Scientist: The starting design is a nanobody against a carrier domain-containing protein from Bacteria candidate phyla.

The target is: MQRGILKLTNDEVKELLNHFNLENHKDTPLGNKLGSIDLNLSEVEILLSEDEVETIMDEIGIPVGNITMDSLIQKLSNFMMTLRS

The nanobody, numbered sequentially, is: EVQLVESGGGLVQPGGSLRLSCAASDYTSGILAMGWYRQAPGKGREFVAAINRLDDTTYADSVKGRFTISRDNSKNTVYLQMNSLRAEDTAVYYCAALTRRNWRGLYWGQGTQVTVSS

Predicted complex (target, then binder):
């Protein structure tokens, strides 16, 4: 399982958490990582596996775009390409 | 469904250049990123480069500074400019696409052979 570090702005993390149901993922490594992010930081680095990115993309679905959500999805897309072999 | 057609492979001497093209045809508006992978004889397939809809690019360390990925938005075509080619770059190069509808996998082209040999 390939892992990498995804770098997001705090606005992108807030947008992700608007769509990611932490209660449905409590007691998982992913839920714990996302729930412990310090939103006062201007930039956040998150160690993620391919499976964890797929879970994030499943949870955020096909949202009606805003600039922050578009940036988040595009960062996830390039990140996913680097994790796949 | 997305169909990907690669072109531009061939035989080239070390230090030479090639430009690969990948056209995405017969798709809905849902491609999030496109990229290139390569597979050398007897080895696994490895990531080379990717570009997303915002033109952000990512490269494998082994090709940084030598390869450039770019995109023509009007035609959904991605290019890989390969300069300063080495024998180690010899591989079948595959175009791939990540879509919104199927982000658990990639769509793949058939591949194009690049051979770097004196």
């Amino acid at each position: 399982m390939q892992r990498g570090i995804l770098k997001l702005t705090n606005d992108e993390v807030k947008e992700l958490l608007n769509h990611f149901n932490l209660e449905n993922h409590k007691d998982t490594p992913l839920g714990n990582k996302l729930g412990s992010i310090d939103l006062n930081l201007s930039e956040v680095e998150i160690l993620l596996s391919e499976d964890e990115v797929e879970t994030i993309m499943d949870e955020i679905g096909i949202p009606v775009g805003n600039i922050t959500m578009d940036s988040l999805i595009q960062k996830l897309s390039n990140f996913m390409m680097t994790l796949r072999s | 469904e997305v169909q990907l057609v690669e072109s531009g492979g061939g035989l080239v001497q070390p230090g030479g250049s090639l430009r690969l093209s990948c056209a995405a045809s017969d798709y809905t508006s849902g491609i999030l990123a496109m990229g290139w992978y390569r597979q050398a004889p007897g080895k696994g397939r490895e990531f080379v480069a990717a570009i997303n809809r915002l033109d952000d690019t990512t490269y494998a360390d082994s090709v940084k500074g030598r390869f450039t990925i770019s995109r023509d938005n009007s035609k959904n075509t991605v290019y890989l400019q390969m300069n300063s080619l080495r024998a180690e770059d010899t591989a079948v190069y595959y175009c791939a696409a990540l879509t919104r509808r199927n982000w658990r996998g990639l769509y793949w082209g058939q591949g194009t052979q690049v051979t770097v040999s004196s």

How does it sit?

Colleague: Mostly against helices. The nanobody's Ala33, Tyr37, Phe47 and Ala50 surround the target's Met81, while CDR2 lies along target Gln74 and Asn78. CDR3 reaches the target's acidic Glu54 and Asp58 and forms backbone hydrogen bonds to its Arg84. Every structure and outcome here is a computed prediction, with nothing measured in an assay.

Scientist: What does L106Q, in CDR3, do?

Colleague: It is predicted to be beneficial, and the variant becomes the current lead. Glutamine rests against target Arg84 as leucine does, and the binder's Tyr37 now touches that arginine too. A polar, uncharged side chain may suit this charged neighbor better.

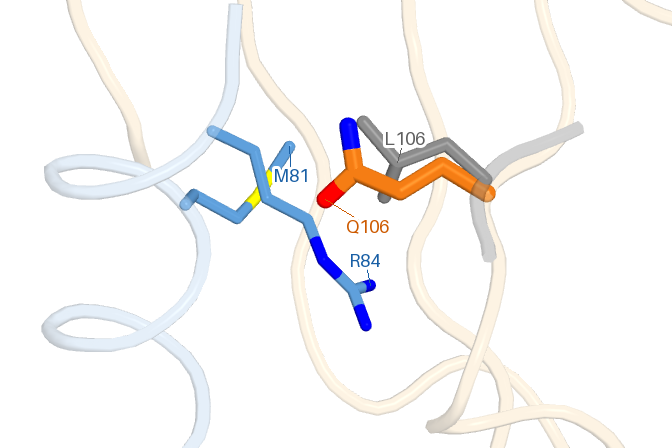
L106Q near target Met81 and Arg84, with the old side chain gray, the new one orange and target residues blue. The close-ups each come from a single predicted structure, whose polar contacts are dashed; a bond that most other predictions lack is treated as absent in the text.

Scientist: And N52Y, in CDR2?

Colleague: That is predicted to be strongly deleterious. Asparagine hydrogen-bonds to the backbone of target Gln74. Tyrosine reaches target Ser77 and still bonds to Asn78, but the Gln74 bond disappears, as does the one from the binder's Arg53. The ring probably disturbs a close polar fit.

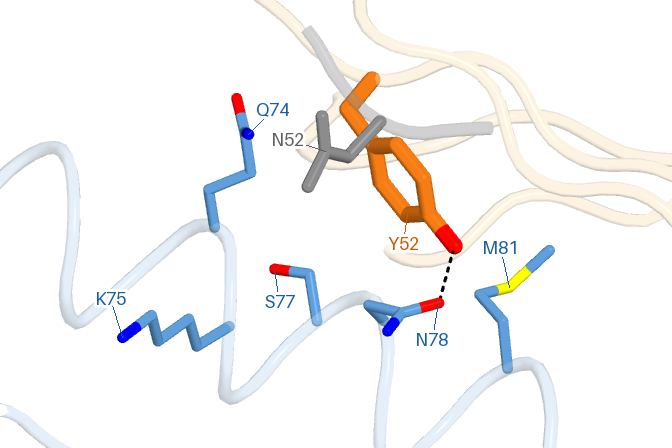
N52Y with target Gln74, Ser77 and Asn78.

Scientist: How about T58V+R104M+G105F?

Colleague: The combination is predicted to be highly deleterious, with no reliable docking. In the current lead, binder Thr58 touches target Thr82, and Arg104 forms salt bridges with target Glu54 and Asp58, which methionine cannot. Phenylalanine also adds bulk where Gly105 bonds to target Arg84. Any of these could matter.

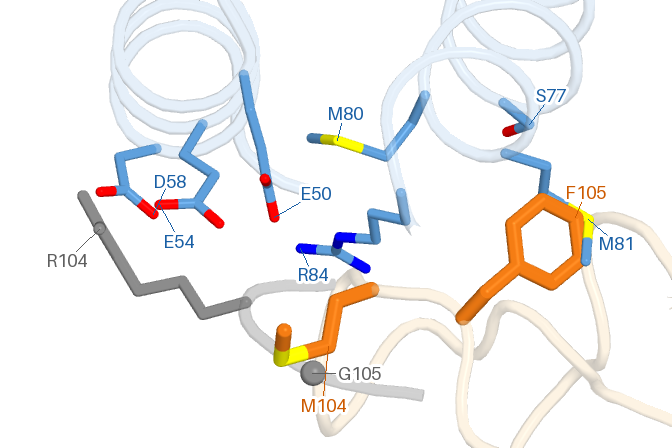
R104M and G105F laid onto the earlier design's pose, near target Glu54, Asp58 and Arg84.

Scientist: What happens with Q106E?

Colleague: It is predicted to be deleterious. Glutamate adds a salt bridge to glutamine's contact with target Arg84. However, binder Ala33 loses touch with target Met81, and binder Arg104 no longer packs against target Glu54, which may offset the gain.

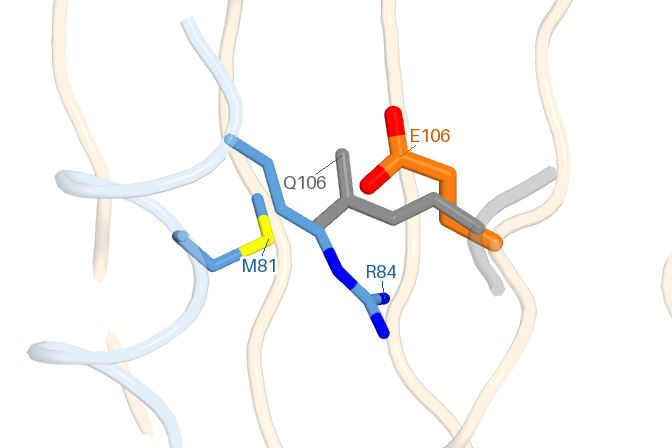
Q106E beside target Met81 and Arg84.

Scientist: And the shorter acid, Q106D?

Colleague: This too is predicted to be deleterious. It makes the same salt bridge, while binder Tyr37 loses target Ser85. The two acids disturb different contacts, so a shared cause is unclear; perhaps the charge pair doesn't repay the cost of shedding water.

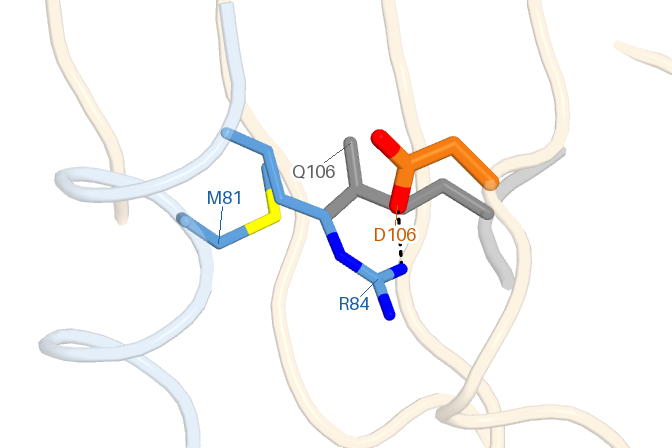
Q106D beside target Met81 and Arg84.

Scientist: What about G35D+I51V+R100W?

Colleague: Together they are predicted to be severely deleterious, leaving the placement uncertain. Binder Gly35 grazes target Met81, Ile51 grazes target Asn78, and Arg100 leans on target Ile62. An acid beside the hydrophobic methionine looks costly, but this variant doesn't isolate it.

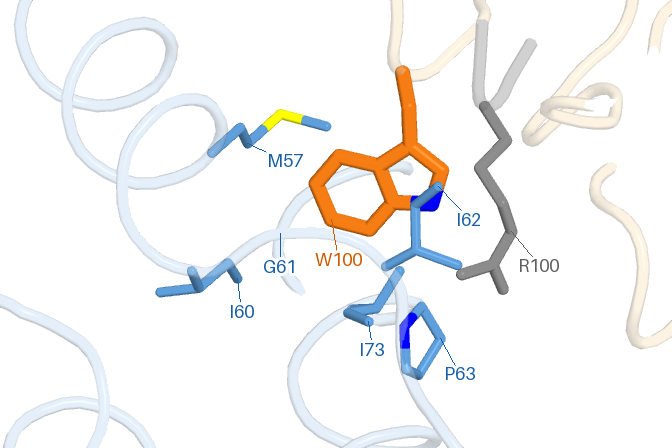
R100W with target Gly61, Ile62 and Pro63.

Scientist: How does L54M+D56P+T58Y fare?

Colleague: It is predicted to be strongly deleterious, and no dependable complex emerges. These CDR2 positions normally meet target Gln74, Asn78 and Thr82, respectively. Proline could distort the backbone that bonds to Asn78, or tyrosine could crowd Thr82.

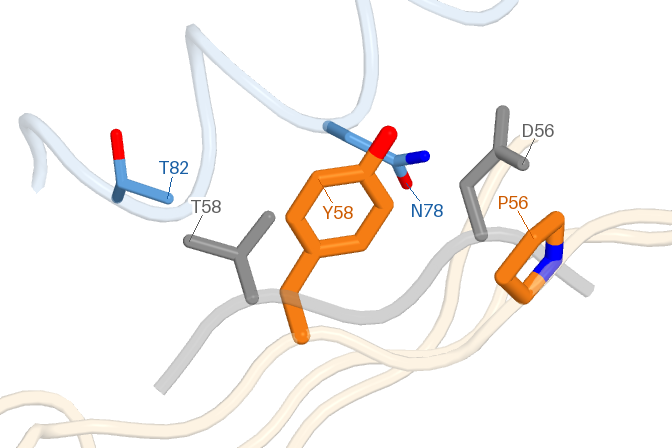
T58Y and D56P near target Asn78 and Thr82.

Scientist: And L32Y+D56T+W103D?

Colleague: That set is predicted to be highly deleterious, with no trustworthy binding mode. Binder Leu32 touches target Ile73, and Asp56 bonds to target Asn78. Binder Trp103 covers target Met57, Asp58 and Gly61, so aspartate would trade its ring for a charge near another acid. That is a plausible cause, though untested alone.

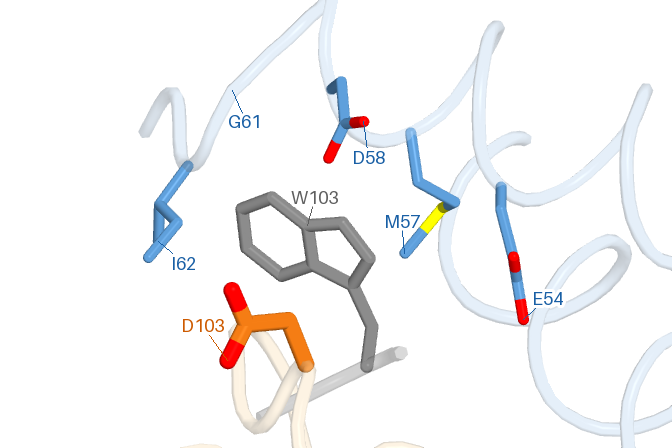
W103D laid onto the earlier design's pose, near target Met57, Asp58 and Gly61.

Scientist: What does L98K do?

Colleague: This CDR3 change is predicted to be severely deleterious by itself. Leucine sits against target Ser77 and Met80, whereas the lysine variant finds no convincing position. It would probably bury a positive charge on a largely hydrophobic patch.

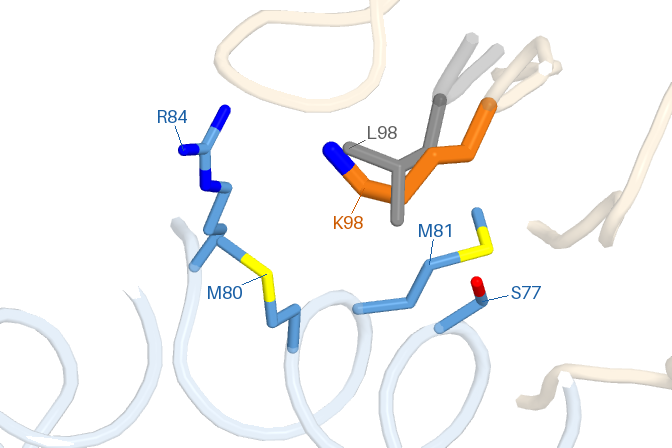
L98K among target Ser77, Met80, Met81 and Arg84.

Scientist: How about L32T+I51P+L98Y?

Colleague: The variant is predicted to be strongly deleterious, and its docking is unresolved. Threonine offers target Ile73 less hydrophobic surface, proline may strain the start of CDR2, and tyrosine may not fit beside target Met80. Their effects can't be separated.

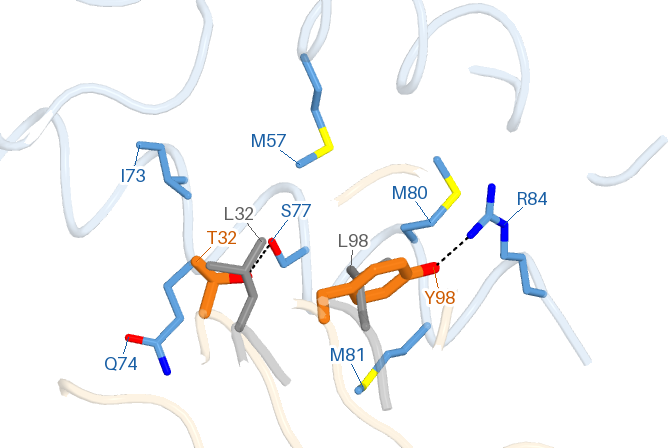
L98Y and L32T near target Ile73, Ser77 and Met80.

Scientist: And L32M, in CDR1?

Colleague: It is predicted to be neutral, so the current lead stays. Methionine gives up leucine's contact with target Ile73 and meets target Met57 and Ser77 instead, apparently an even exchange.

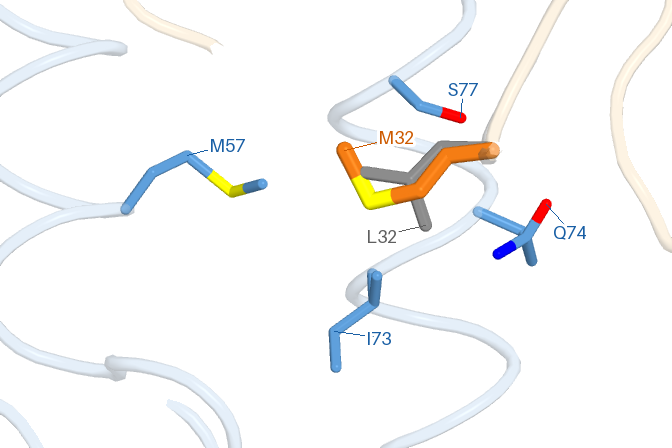
L32M with target Met57, Ile73 and Ser77.

Scientist: What about T57P?

Colleague: That is predicted to be about neutral. Threonine and proline both only brush target Asn78, and binder Leu98 picks up target Met81. This peripheral CDR2 position seems to tolerate a rigid backbone.

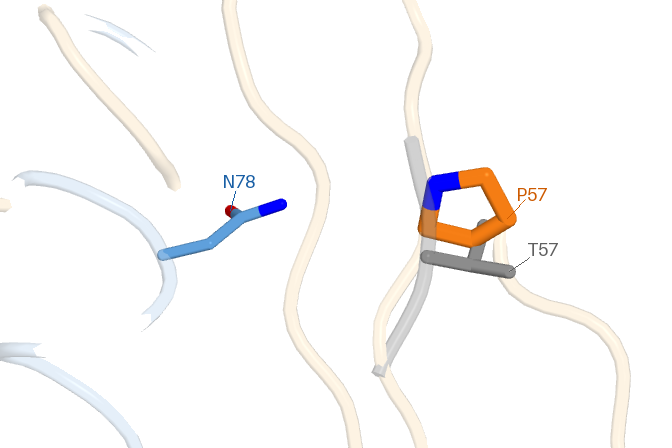
T57P beside target Asn78.

Scientist: And R53K?

Colleague: The swap is predicted to be neutral. Lysine loses arginine's packing against target Gln74, and binder Ala33 loses target Met81. The hydrogen bond to Gln74 survives, as it comes from the binder's backbone.

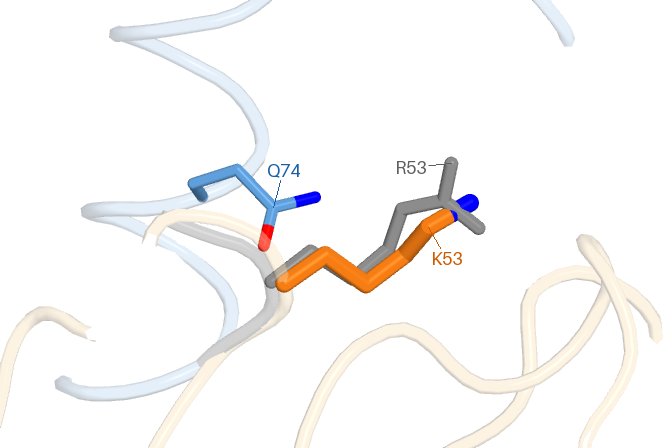
R53K beside target Gln74.

Scientist: What happens with L98R+R104D+Q106I?

Colleague: It is predicted to be highly deleterious, with no credible arrangement. Arginine puts charge near target Met80, aspartate faces target Glu54 and Asp58 with a like charge, and isoleucine removes the amide beside target Arg84. Each could contribute.

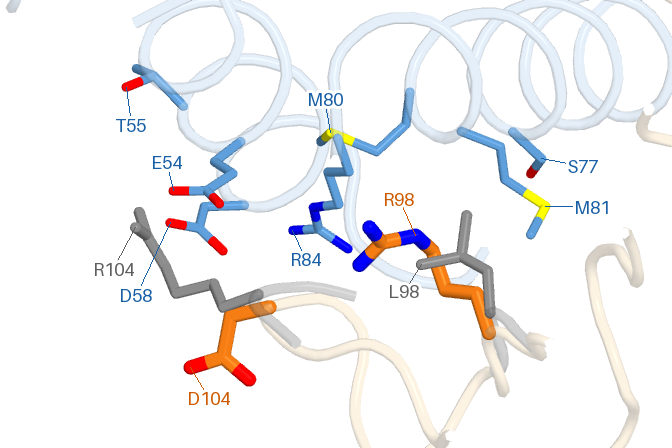
L98R and R104D laid onto the earlier design's pose, near target Glu54, Asp58 and Met80.

Scientist: How does G35V fare?

Colleague: It is predicted to be severely deleterious, and the complex can't be placed reliably. Glycine hardly contacts target Met81, but its lack of a side chain may leave the room that methionine needs. That would also fit the variant containing G35D.

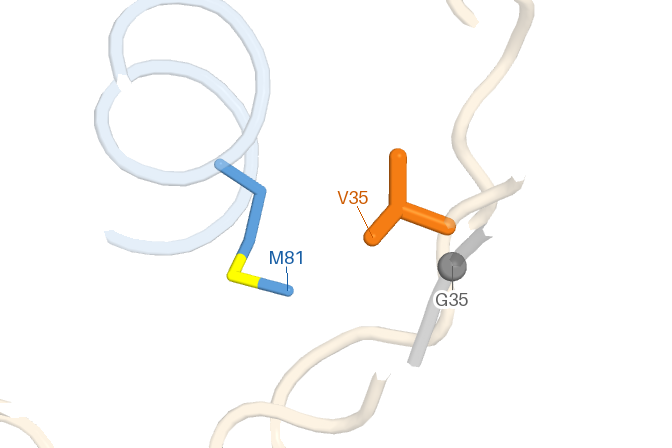
G35V beside target Met81.

Scientist: And I51V+R53G+L98A?

Colleague: Overall it is predicted to be neutral and isn't carried forward. Valine still grazes target Asn78, and glycine keeps the backbone bond to target Gln74. Alanine gives up target Ser77 and Met80, only brushing Met81. Binder Trp103 and Arg104 lose some contacts, but gains elsewhere may compensate, including a salt bridge from binder Arg100 to target Asp70.

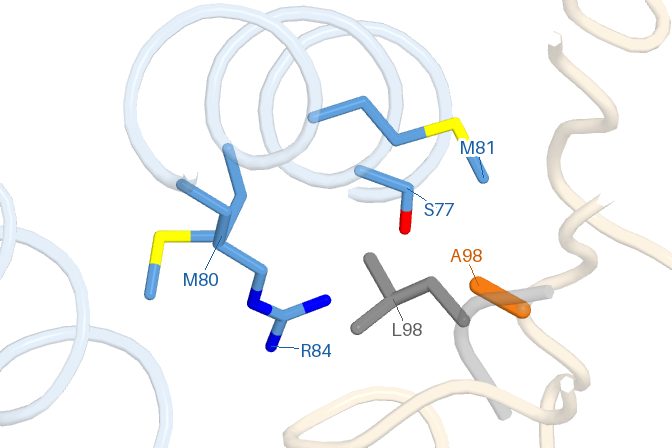
L98A among target Ser77, Met80 and Met81.

Scientist: What about D56E+R100M+W103Y?

Colleague: This is predicted to be beneficial, and it becomes the current lead. Glutamate keeps the backbone bond to target Asn78, and methionine offers target Ile62 an uncharged, hydrophobic partner. Tyrosine loses target Gly61 but keeps tryptophan's other contacts and adds a hydrogen bond to the backbone of target Asp58. Contact with target Met81 is gained by binder Leu98 and lost by Ala33. No single change can take the credit.

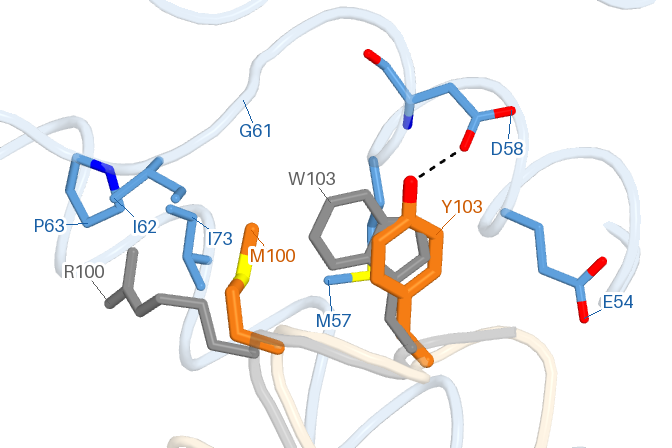
W103Y and R100M near target Met57, Asp58 and Ile62.

Scientist: Which design is best overall?

Colleague: The one carrying D56E+R100M+W103Y+Q106 in place of leucine, that is, L106Q plus the three changes just discussed. It is predicted to be far better than the start, with moderate confidence in the modelled interface.

Its sequence is: EVQLVESGGGLVQPGGSLRLSCAASDYTSGILAMGWYRQAPGKGREFVAAINRLDETTYADSVKGRFTISRDNSKNTVYLQMNSLRAEDTAVYYCAALTMRNYRGQYWGQGTQVTVSS

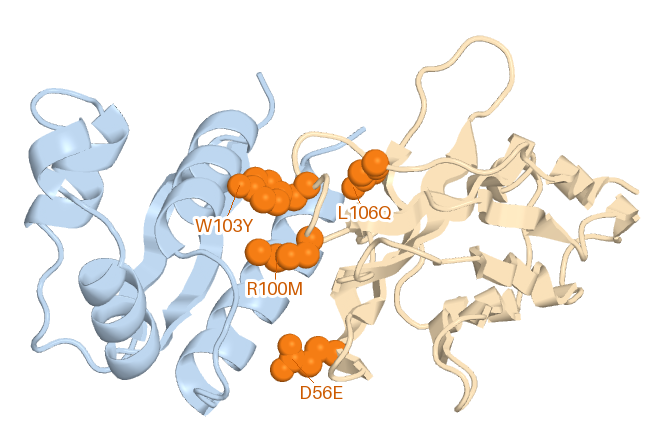
The whole final complex, with the target pale blue, the binder pale orange and side chains that differ from the start as orange spheres.

Scientist: So what does this target want from a binder?

Colleague: The predictions favor a roomy, hydrophobic seat for target Met81, lined by binder Tyr37, Phe47, Ala50 and Leu98, with position 35 left as glycine. Binder position 98 should avoid charge and probably extra bulk, though alanine is tolerated in one combination.

Along target Gln74 and Asn78, they favor the compact binder Asn52 over a large ring, with CDR2's backbone hydrogen bonds intact. Binder positions 53 and 57 are more forgiving, and 32 accepts leucine or methionine.

In CDR3, the best design uses a hydrogen-bonding aromatic at 103 and arginine at 104 against the target's acidic patch, and methionine at 100 against target Ile62, although these preferences rest on combined changes. Acids at 103 or 104 appear only in variants predicted to be far worse. Beside target Arg84, the predictions favor glutamine at binder position 106 over leucine or either acid, even though the acids form a salt bridge.